Designing an antibody against a DUF1659 protein

The target is a DUF1659 domain-containing protein from Bacillota.

Target sequence: MAMENVKEKLALKLELDGGMVNGKQKILSKTFSQIKTTADDGNLHTAAKTIANLQQKSLLKVQKVETTTLINQ

Starting antibody Fv, with heavy (HC) and light (LC) chains each numbered sequentially: VH: QVQLVQSGAEVKKPGSSVKVSCKASGGTGGFYLNSWVRQAPGQGLEWMGGIIQGFDETNYAQKFQGRVTITADESTSTAYMELSSLRSEDTAVYYCARTDLGEGAGMSFEIWGQGTMVTVSS VL: DIQMTQSPSTLSASVGDRVTITCRASQSGSIVGAWYQQKPGKAPKLLIYKAKNLESGVPSRFSGSGSGTEFTLTISSLQPDDFATYYCQQLNDGPLTFGGGTKVEIK

Computed backbone of the complex, before any changes:
Amino acid sequence: MAMENVKEKLALKLELDGGMVNGKQKILSKTFSQIKTTADDGNLHTAAKTIANLQQKSLLKVQKVETTTLINQ
Amino acid sequence: QVQLVQSGAEVKKPGSSVKVSCKASGGTGGFYLNSWVRQAPGQGLEWMGGIIQGFDETNYAQKFQGRVTITADESTSTAYMELSSLRSEDTAVYYCARTDLGEGAGMSFEIWGQGTMVTVSS
Amino acid sequence: DIQMTQSPSTLSASVGDRVTITCRASQSGSIVGAWYQQKPGKAPKLLIYKAKNLESGVPSRFSGSGSGTEFTLTISSLQPDDFATYYCQQLNDGPLTFGGGTKVEIK
Repeated sequence: MAMENVKEKLALKLELDGGMVNGKQKILSKTFSQIKTTADDGNLHTAAKTIANLQQKSLLKVQKVETTTLINQ
Repeated sequence: QVQLVQSGAEVKKPGSSVKVSCKASGGTGGFYLNSWVRQAPGQGLEWMGGIIQGFDETNYAQKFQGRVTITADESTSTAYMELSSLRSEDTAVYYCARTDLGEGAGMSFEIWGQGTMVTVSS
Repeated sequence: DIQMTQSPSTLSASVGDRVTITCRASQSGSIVGAWYQQKPGKAPKLLIYKAKNLESGVPSRFSGSGSGTEFTLTISSLQPDDFATYYCQQLNDGPLTFGGGTKVEIK
């Protein structure tokens, strides 16, 4: 029996430095759903850096979030 | 292929506002940046700002901050740029352009609208 | 803001010539080079993305190179269709920027 995996969804999650608010570091989280499941990791990181640069904020973290259905035949 | 079709040419008086539309044919949703770039007669290209589709995150060039508003209506696949307090030096062709952020091509404008001439004269 | 200096501003050349256009950023940053061709009355057309990658449908006589603060566009053998204005574009920290343009004219 072979497992058949189906990538269902891909999202890109960014954390940006929001600066100091009331003496605490603020983390701005942004999530972009509907990314093509075939997207290359290097290209996704470039997109994240691009978004951070446009907003003139430091990029703290980049995550790829995948949902995969496991199907046993 | 997605095509960007812009609204027609406009003649405006100083002090008024203009709103230019940019409709994407065959395109809905996705992970892209819709930008506005202008070009005065005989001059170079100047980025004004953009909006990240589906997120309503706008970014404006400092020169236009306070005078430009960029919006998008996902139900009609249309982006808008409104420039207020028009002056004669705002006479230019205004282009919309799209970057596909999901394909990771970097910050390049793969698709351009045909341009909208805005003339500001007394 | 980071400045993009494009040189030369005007270039006179003959069909068959090798043409090189240079774009330089005033400081290092997150830079992703792109090159555009524009003919009078038309929207710009993407030629090169990410410094060296040829956009689909662009003739192979066009090439891009460079990294860091300096990027070049080369036309190996200029054709009549190549007389146009060329712009570089970079993403640096802050807004997107274009070079001032290079007009390639018939000698």

Every structure here is a computer model, and every effect on binding is predicted from those models rather than measured.

1. Q: HC Glu103, in CDR-H3, forms a salt bridge with target Lys36. Would you expect HC E103D to loosen the binder's hold? A: No, the predicted hold is about the same. The shorter aspartate loses Lys36 and only grazes target Asn43, so the salt bridge appears to be worth little. The starting design remains the running best.

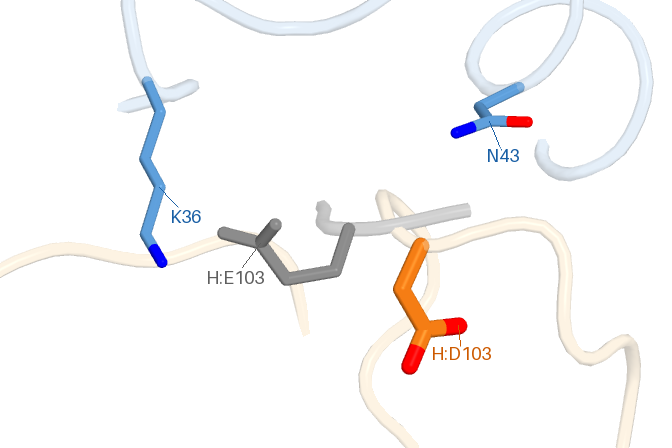
HC E103D near Lys36 and Asn43, with the old side chain gray, the new one orange and target residues blue. Dashes in these pictures mark polar contacts in a single prediction; the discussion ignores those that don't recur across predictions.

2. Q: LC Asn92, in CDR-L3, just brushes target Asn53. Would LC N92H tighten or loosen the grip? A: Tighten it, in the prediction, making this the running best. Histidine makes the same faint contact, and HC Glu103 stops packing against target Lys36, so the contacts leave the gain unexplained.

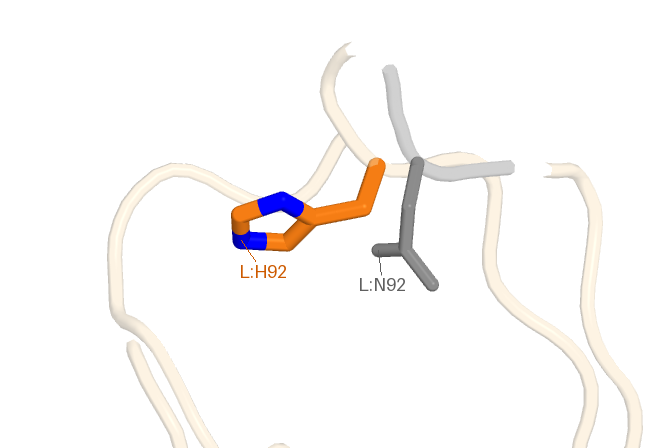
LC N92H, with no target residue close enough to draw.

3. Q: HC Phe31, in CDR-H1, packs against target Leu12, Phe32, Ile35 and Ile51. In CDR-H2, HC Ile52 meets target Phe32 and Ile51, and HC Asn59 meets Leu54. Does the binder attach better after HC F31W + I52F + N59V? A: No, it is predicted to attach less well, and the changes are dropped. The model finds no reliable placement for it. Two enlarged side chains may crowd the same hydrophobic patch, though any of the three changes could be responsible.

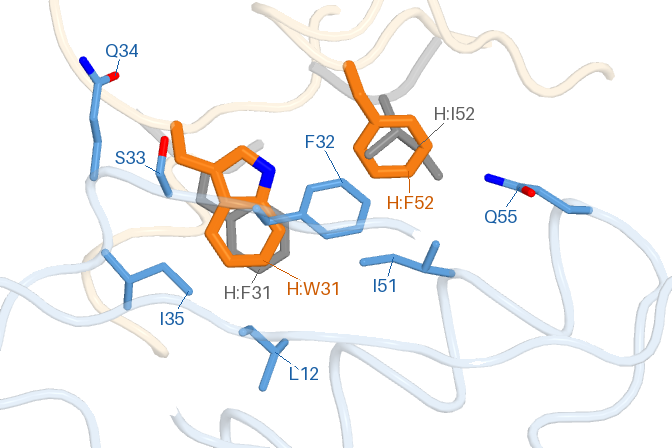
HC F31W and I52F beside target Leu12, Phe32, Ile35 and Ile51.

4. Q: HC Leu101 rests on target Ile51, HC Ala105 has no steady contact, and LC Asp93 grazes target Asn53. True or false: HC L101M + A105N + LC D93L binds less tightly than the running best. A: False; predicted binding is roughly equal, so nothing is kept. HC Met101 spreads over target Ala47, Thr50 and Ile51, HC Asn105 skims Asn43 and Thr46, and LC Leu93 packs on Asn53. HC Glu103 also regains its bridge to target Lys36 and hydrogen-bonds to Thr38. More contact does not necessarily mean a better interface.

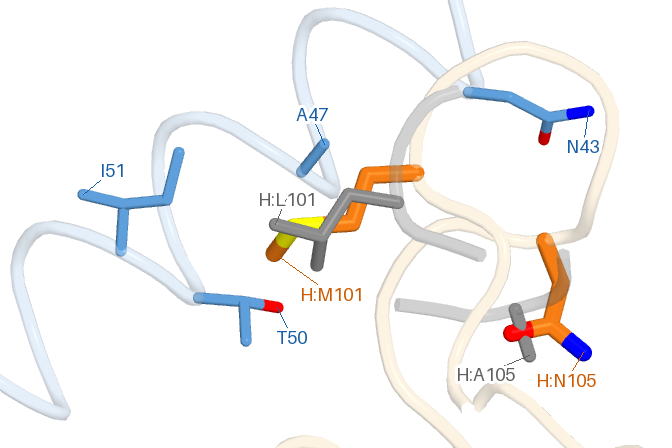
HC L101M and A105N with target Asn43, Ala47, Thr50 and Ile51.

5. Q: HC Phe55, in CDR-H2, lies against target Lys30, Phe32 and Gln55, while HC Glu103 now only brushes Lys36 and Asn43. HC Thr99 and LC Val32 have no steady contacts. How does HC F55L + T99S + E103P + LC V32E look for binding? A: Promising: predicted binding improves, and all four changes enter the running best. The pose shifts. HC Leu55 settles against target Leu12, Phe32 and Ile35, and HC Pro103 against Gly42 and Asn43, while the other two new residues stay clear. HC Phe31 leaves target Leu12, Phe32 and Ile51 and picks up Asn43 and Leu44 on the helix, and HC Glu57 gains target Phe32. Leucine plausibly suits the greasy patch while proline steadies CDR-H3, but the credit belongs to the group.

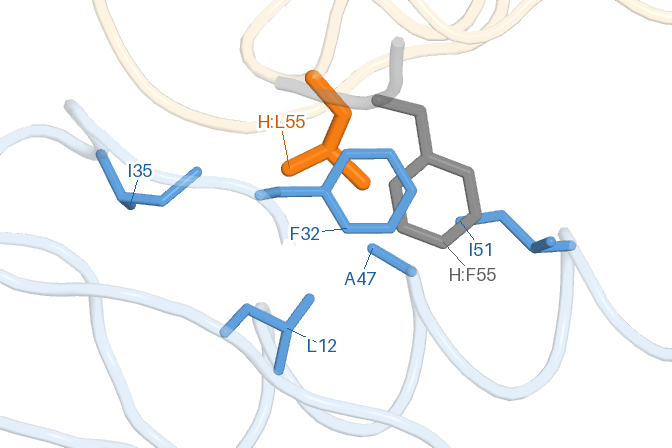
HC F55L with target Leu12, Phe32, Ile35, Ala47 and Ile51, the old binder overlaid on the new pose.

6. Q: HC Phe31 now covers target Asn43, Leu44 and Ala47, and HC Leu33 grazes Leu54. HC Asn59 packs on target Leu54 and hydrogen-bonds to Gln55, and HC Leu101 touches Thr50. How is the thermodynamic favourability of binding affected by HC F31Y + L33P + N59S + L101S? A: It drops sharply in the prediction, and the design is discarded. No dependable pose emerges. The serines may give up useful packing, and proline may distort CDR-H1.

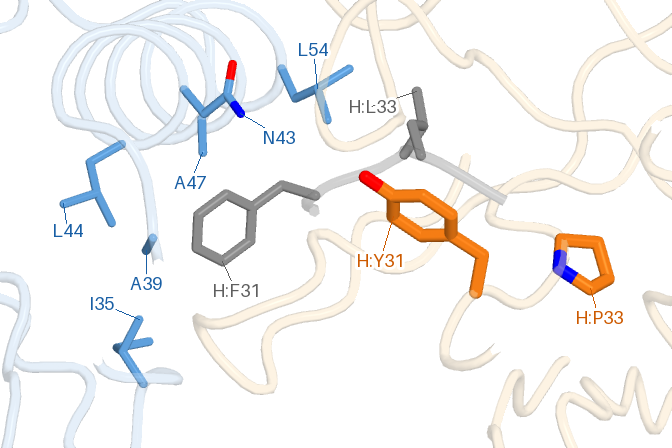
HC F31Y and L33P overlaid on the earlier pose, near target Asn43, Leu44, Ala47 and Leu54.

7. Q: HC Ile52 packs on target Thr50 and Ile51, and HC Leu55 on Leu12, Phe32 and Ile35. LC His92 skims target Asn53. Would you expect HC I52Y + L55A + LC H92I to loosen the hold? A: Yes, the predicted hold is far looser, so the running best stands. The model cannot settle on a pose. Tyrosine may be too bulky against the helix, and alanine too small to fill the space leucine leaves.

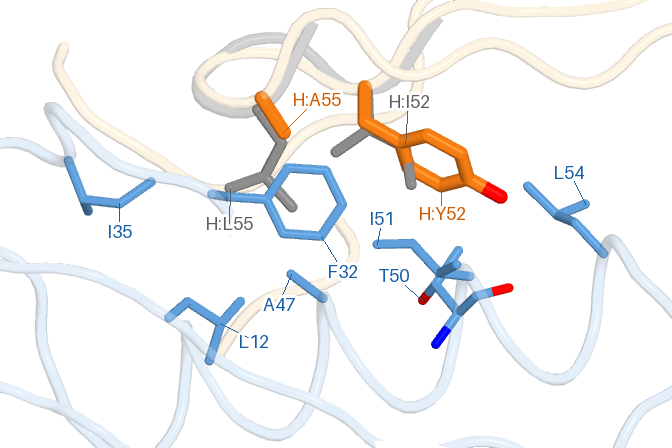
HC I52Y and L55A overlaid on the earlier pose, near target Leu12, Phe32, Ile35, Thr50 and Ile51.

8. Q: HC Phe31 and Pro103 sit at the target helix's Asn43 end, HC Asn59 at Leu54 and Gln55, and LC Asp93 on target Gln56. Would HC F31V + N59H + P103Q + LC D93L tighten or loosen the grip? A: Loosen it, by prediction, and the changes are set aside. HC Val31 reaches only target Asn43, HC Gln103 has no steady contact, and LC Asp1 loses its hydrogen bond to target Gln56. These losses seem to outweigh the wider packing of HC His59 (target Ile51, Leu54, Gln55) and LC Leu93 (target Asn53, Gln56).

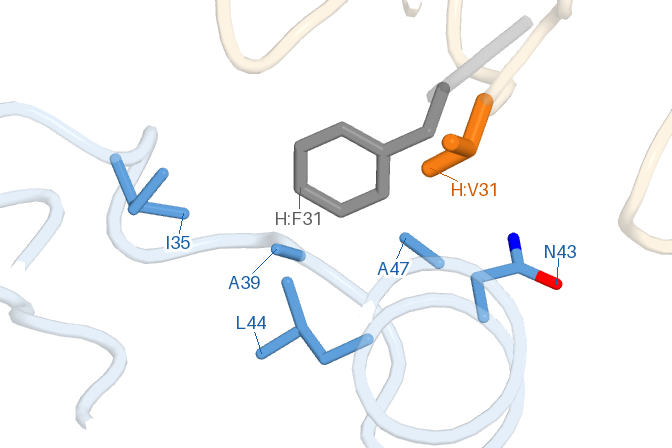
HC F31V beside target Asn43, Leu44 and Ala47.

9. Q: HC Thr28, in CDR-H1, makes no lasting contact with the target. Does the binder attach better after HC T28S? A: No, it is predicted to attach about as before, and threonine stays. Serine also keeps clear, so the missing methyl group probably had little to do.

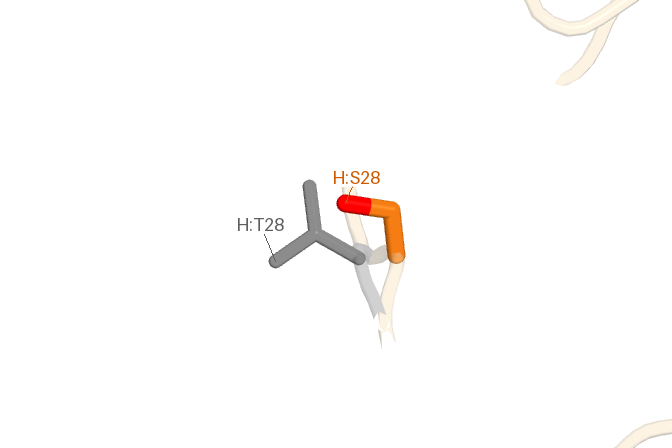
HC T28S, with no target residue within drawing range.

10. Q: HC Pro103 packs against target Gly42 and Asn43. True or false: HC P103K binds less tightly than the running best. A: True, it is predicted to bind less tightly, so proline stays. A backbone hydrogen bond to target Asn43 replaces the packing, and the pose shifts. HC Phe31 returns from target Asn43 and Leu44 to Leu12, Phe32 and Ile51, and HC Leu55 loses target Ile35. Since this is a lone change, it suggests that proline's rigid ring helps hold the favoured arrangement.

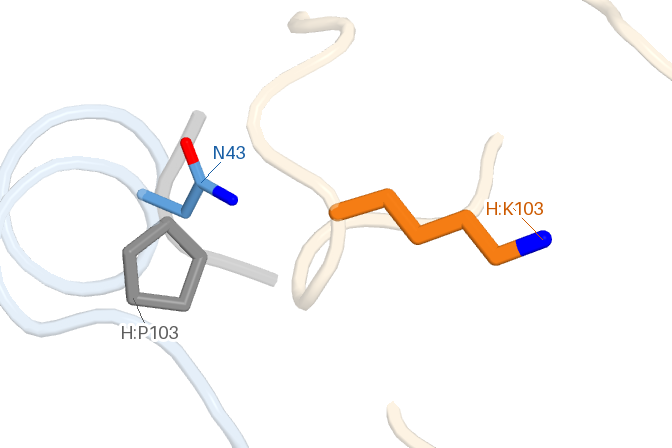
HC P103K at target Asn43, the old binder overlaid on the new pose.

11. Q: HC Gly102 skims target Asn43 and Thr46, HC Met107 packs on Thr50, and LC Ser30 has no steady contact. How does HC G102T + M107A + LC S30G look for binding? A: Unremarkable, with predicted binding about level, and it is not kept. HC Thr102 makes the same light contacts, while HC Ala107 and LC Gly30 hold nothing. The methionine's packing looks dispensable, unless another change compensates.

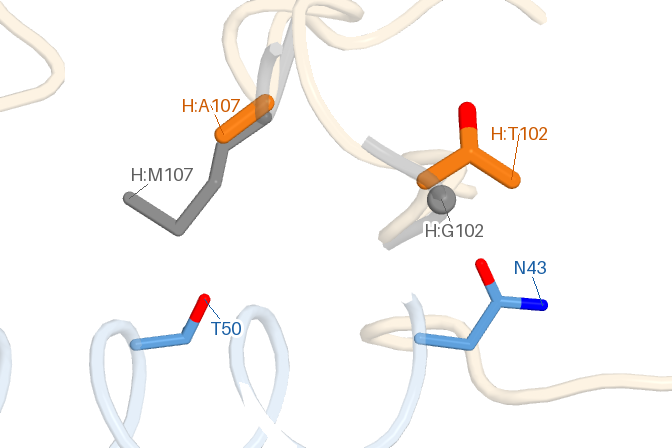
HC G102T and M107A with target Asn43 and Thr50.

12. Q: HC Phe31, Leu55 and Leu101 pack on target Leu44, Phe32 and Thr50 respectively, among other contacts. LC Gly94 uses its backbone to hydrogen-bond with target Asn53 and Gln56. How is the favourability of binding affected by HC F31N + L55F + L101S + LC G94A? A: It is computed to fall steeply, and the design is dropped. In a different pose, HC Phe55 spans target Leu16, Lys30, Phe32, Ile51 and Gln55, but HC Asn31 and Ser101 lose contact, and LC Ala94 bonds only to target Asn53. Making two hydrophobic contact residues small and polar is a likely part of the cost.

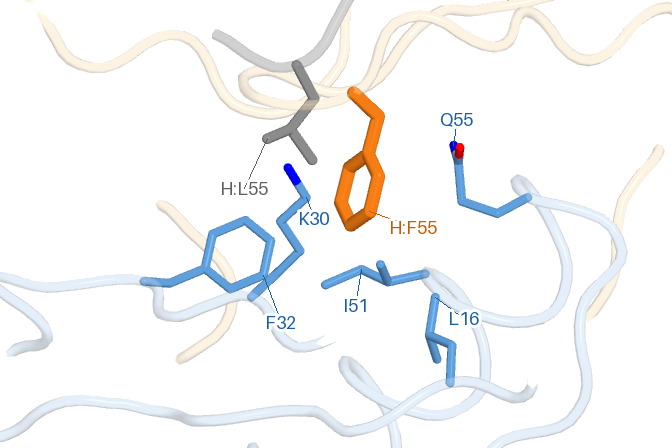
HC L55F with target Leu16, Lys30, Phe32, Ile51 and Gln55, the old binder overlaid on the new pose.

13. Q: HC Gly29, in CDR-H1, has no steady partner on the target. Would you expect HC G29S to loosen the hold? A: No, the predicted hold is essentially unchanged, and glycine is retained. Serine finds no partner either, and the loop appears to have room for it.

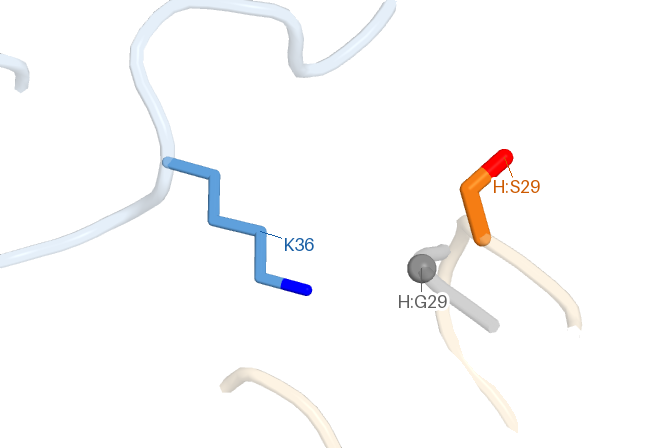
HC G29S with target Lys36.

14. Q: HC Gly29 is out of contact, HC Leu101 packs on target Thr50, and HC Pro103 on Gly42 and Asn43. Would HC G29L + L101V + P103I tighten or loosen the grip? A: Loosen it greatly, in the prediction, so none is kept. No trustworthy pose is found. Losing the proline is a reasonable suspect given design 10, although the other changes may contribute.

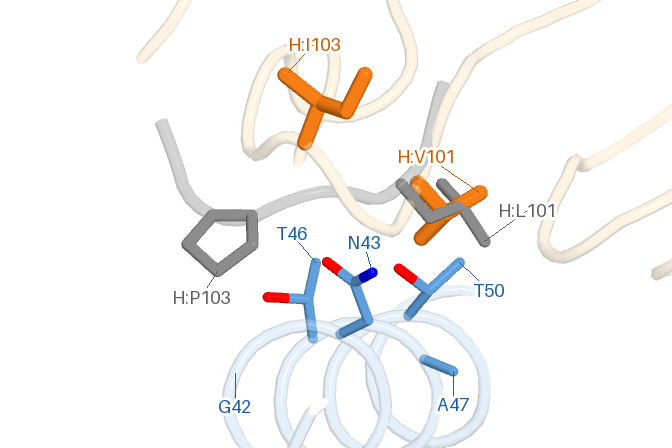
HC L101V and P103I overlaid on the earlier pose, near target Gly42, Asn43 and Thr50.

15. Q: HC Gln53 has no steady contact, HC Gly102 brushes target Asn43 and Thr46, and LC Asp93 packs on target Gln56. Does the binder attach better after HC Q53S + G102T + LC D93Q? A: Yes, it is predicted to attach better, and this becomes the running best. All three positions keep much the same contacts, but HC Asn59 gains a hydrogen bond to the backbone of target Leu54. That bond may help, though no single change can be credited for it.

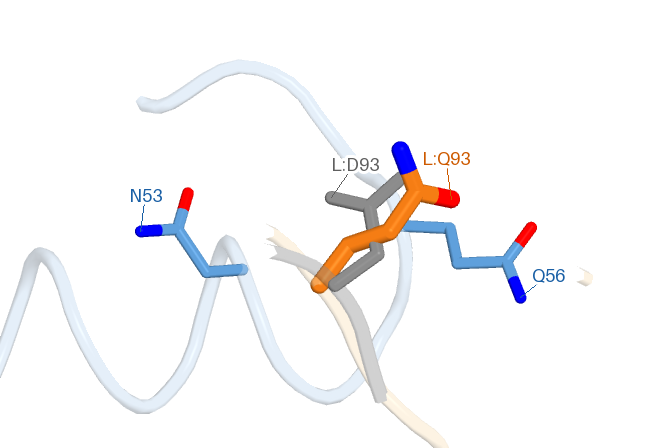
LC D93Q with target Asn53 and Gln56.

16. Q: HC Phe31 packs on target Asn43, Leu44 and Ala47. There are only light touches from HC Thr102 on target Asn43 and Thr46, LC His92 on Asn53, and LC Pro95 on Gln56. True or false: HC F31L + T102L + LC H92Y + P95D binds less tightly than the running best. A: True, predicted binding is much weaker, and the design is discarded. The pose shifts, taking HC Leu31 to target Phe32 and Ile51, and HC Leu102 to Ile35 and Leu44. LC Tyr92 still grazes target Asn53, LC Asp95 loses touch, and HC Glu57 comes off target Phe32 and Ile51. The new hydrophobic contacts seem a poor substitute for the earlier fit.

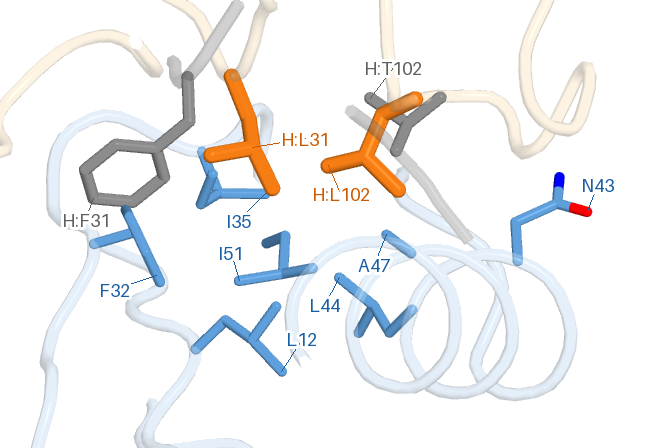
HC F31L and T102L with target Phe32, Ile35, Leu44 and Ile51, the old binder overlaid on the new pose.

17. Q: LC Leu96 packs on target Leu54, while HC Ala105 and LC Leu91 have no steady target contact. How does HC A105T + LC L91S + L96F look for binding? A: Poor; predicted binding deteriorates, and the running best stands. LC Phe96 still meets target Leu54 and the other two remain clear, so the contacts offer no explanation. Packing between the antibody's own loops might be disturbed.

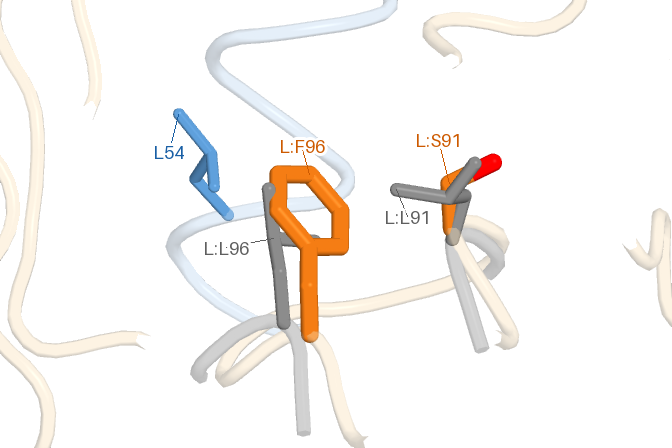
LC L96F and L91S with target Leu54.

18. Q: HC Phe31 lies on target Asn43, Leu44 and Ala47, with HC Ala105 and LC Leu91 out of steady contact. How is the favourability of binding affected by HC F31I + A105T + LC L91S? A: It goes down a long way in the prediction, and the changes are dropped. The pose shifts: HC Ile31 moves to target Phe32 and Ile35, HC Ile52 trades target Thr50 for Phe32 and Leu54, and HC Glu57 loses target Phe32 and Ile51. The other two changes, still out of contact, also appear in design 17, so the larger fall here points toward losing the phenylalanine without proving it.

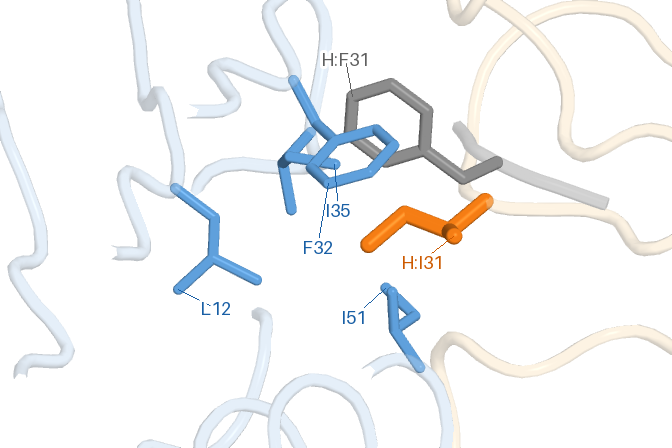
HC F31I with target Leu12, Phe32, Ile35 and Ile51, the old binder overlaid on the new pose.

The best overall is design 15, carrying HC Q53S + F55L + T99S + G102T + E103P and LC V32E + N92H + D93Q. It is predicted to bind far better than the start, with moderate confidence in the modelled interface.

Final sequence: VH: QVQLVQSGAEVKKPGSSVKVSCKASGGTGGFYLNSWVRQAPGQGLEWMGGIISGLDETNYAQKFQGRVTITADESTSTAYMELSSLRSEDTAVYYCARSDLTPGAGMSFEIWGQGTMVTVSS VL: DIQMTQSPSTLSASVGDRVTITCRASQSGSIEGAWYQQKPGKAPKLLIYKAKNLESGVPSRFSGSGSGTEFTLTISSLQPDDFATYYCQQLHQGPLTFGGGTKVEIK

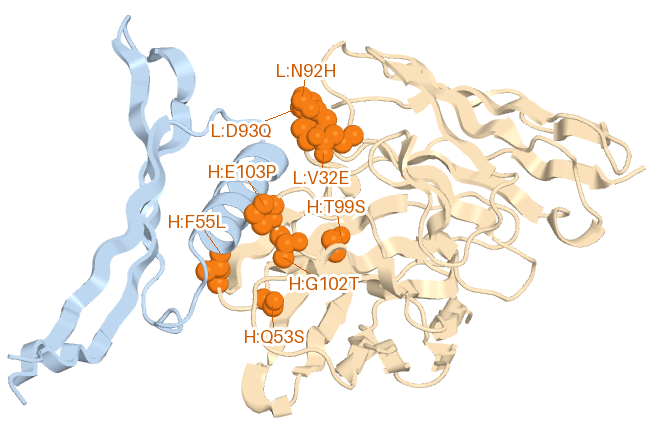
The final complex, with the target pale blue, the binder pale orange and side chains that differ from the start as orange spheres.

So what does this target want? The predictions favour nonpolar packing along its helix from Gly42 to Leu54. At one end, HC Pro103 sits on target Gly42 and Asn43, and HC Phe31 on Asn43, Leu44 and Ala47. Every design that replaces either fares worse, though only the proline is tested alone. In the middle, HC Ile52 and Leu101 cover target Thr50 and Ile51, with methionine apparently tolerated at HC 101. HC Trp47 and LC Leu96 meet target Leu54, and a medium-sized aliphatic residue, HC Leu55, suits the neighbouring target Phe32 and Ile35.

Polar contacts complete the favoured interface. HC Glu57 forms a salt bridge with target Lys30 and a hydrogen bond with Gln55, HC Asn59 bonds to the backbone of target Leu54, and LC Gly94 and Asp1 hold target Asn53 and Gln56 between them. Histidine is favoured over asparagine at LC 92, for no visible reason.

The predictions argue against lysine at HC 103 and, on the weaker evidence of combined changes, against aromatics at HC 52, alanine at HC 55, and serine or valine at HC 101 or serine at LC 91. They show little reward for a salt bridge to target Lys36, or for extra contacts that come at the expense of the pose.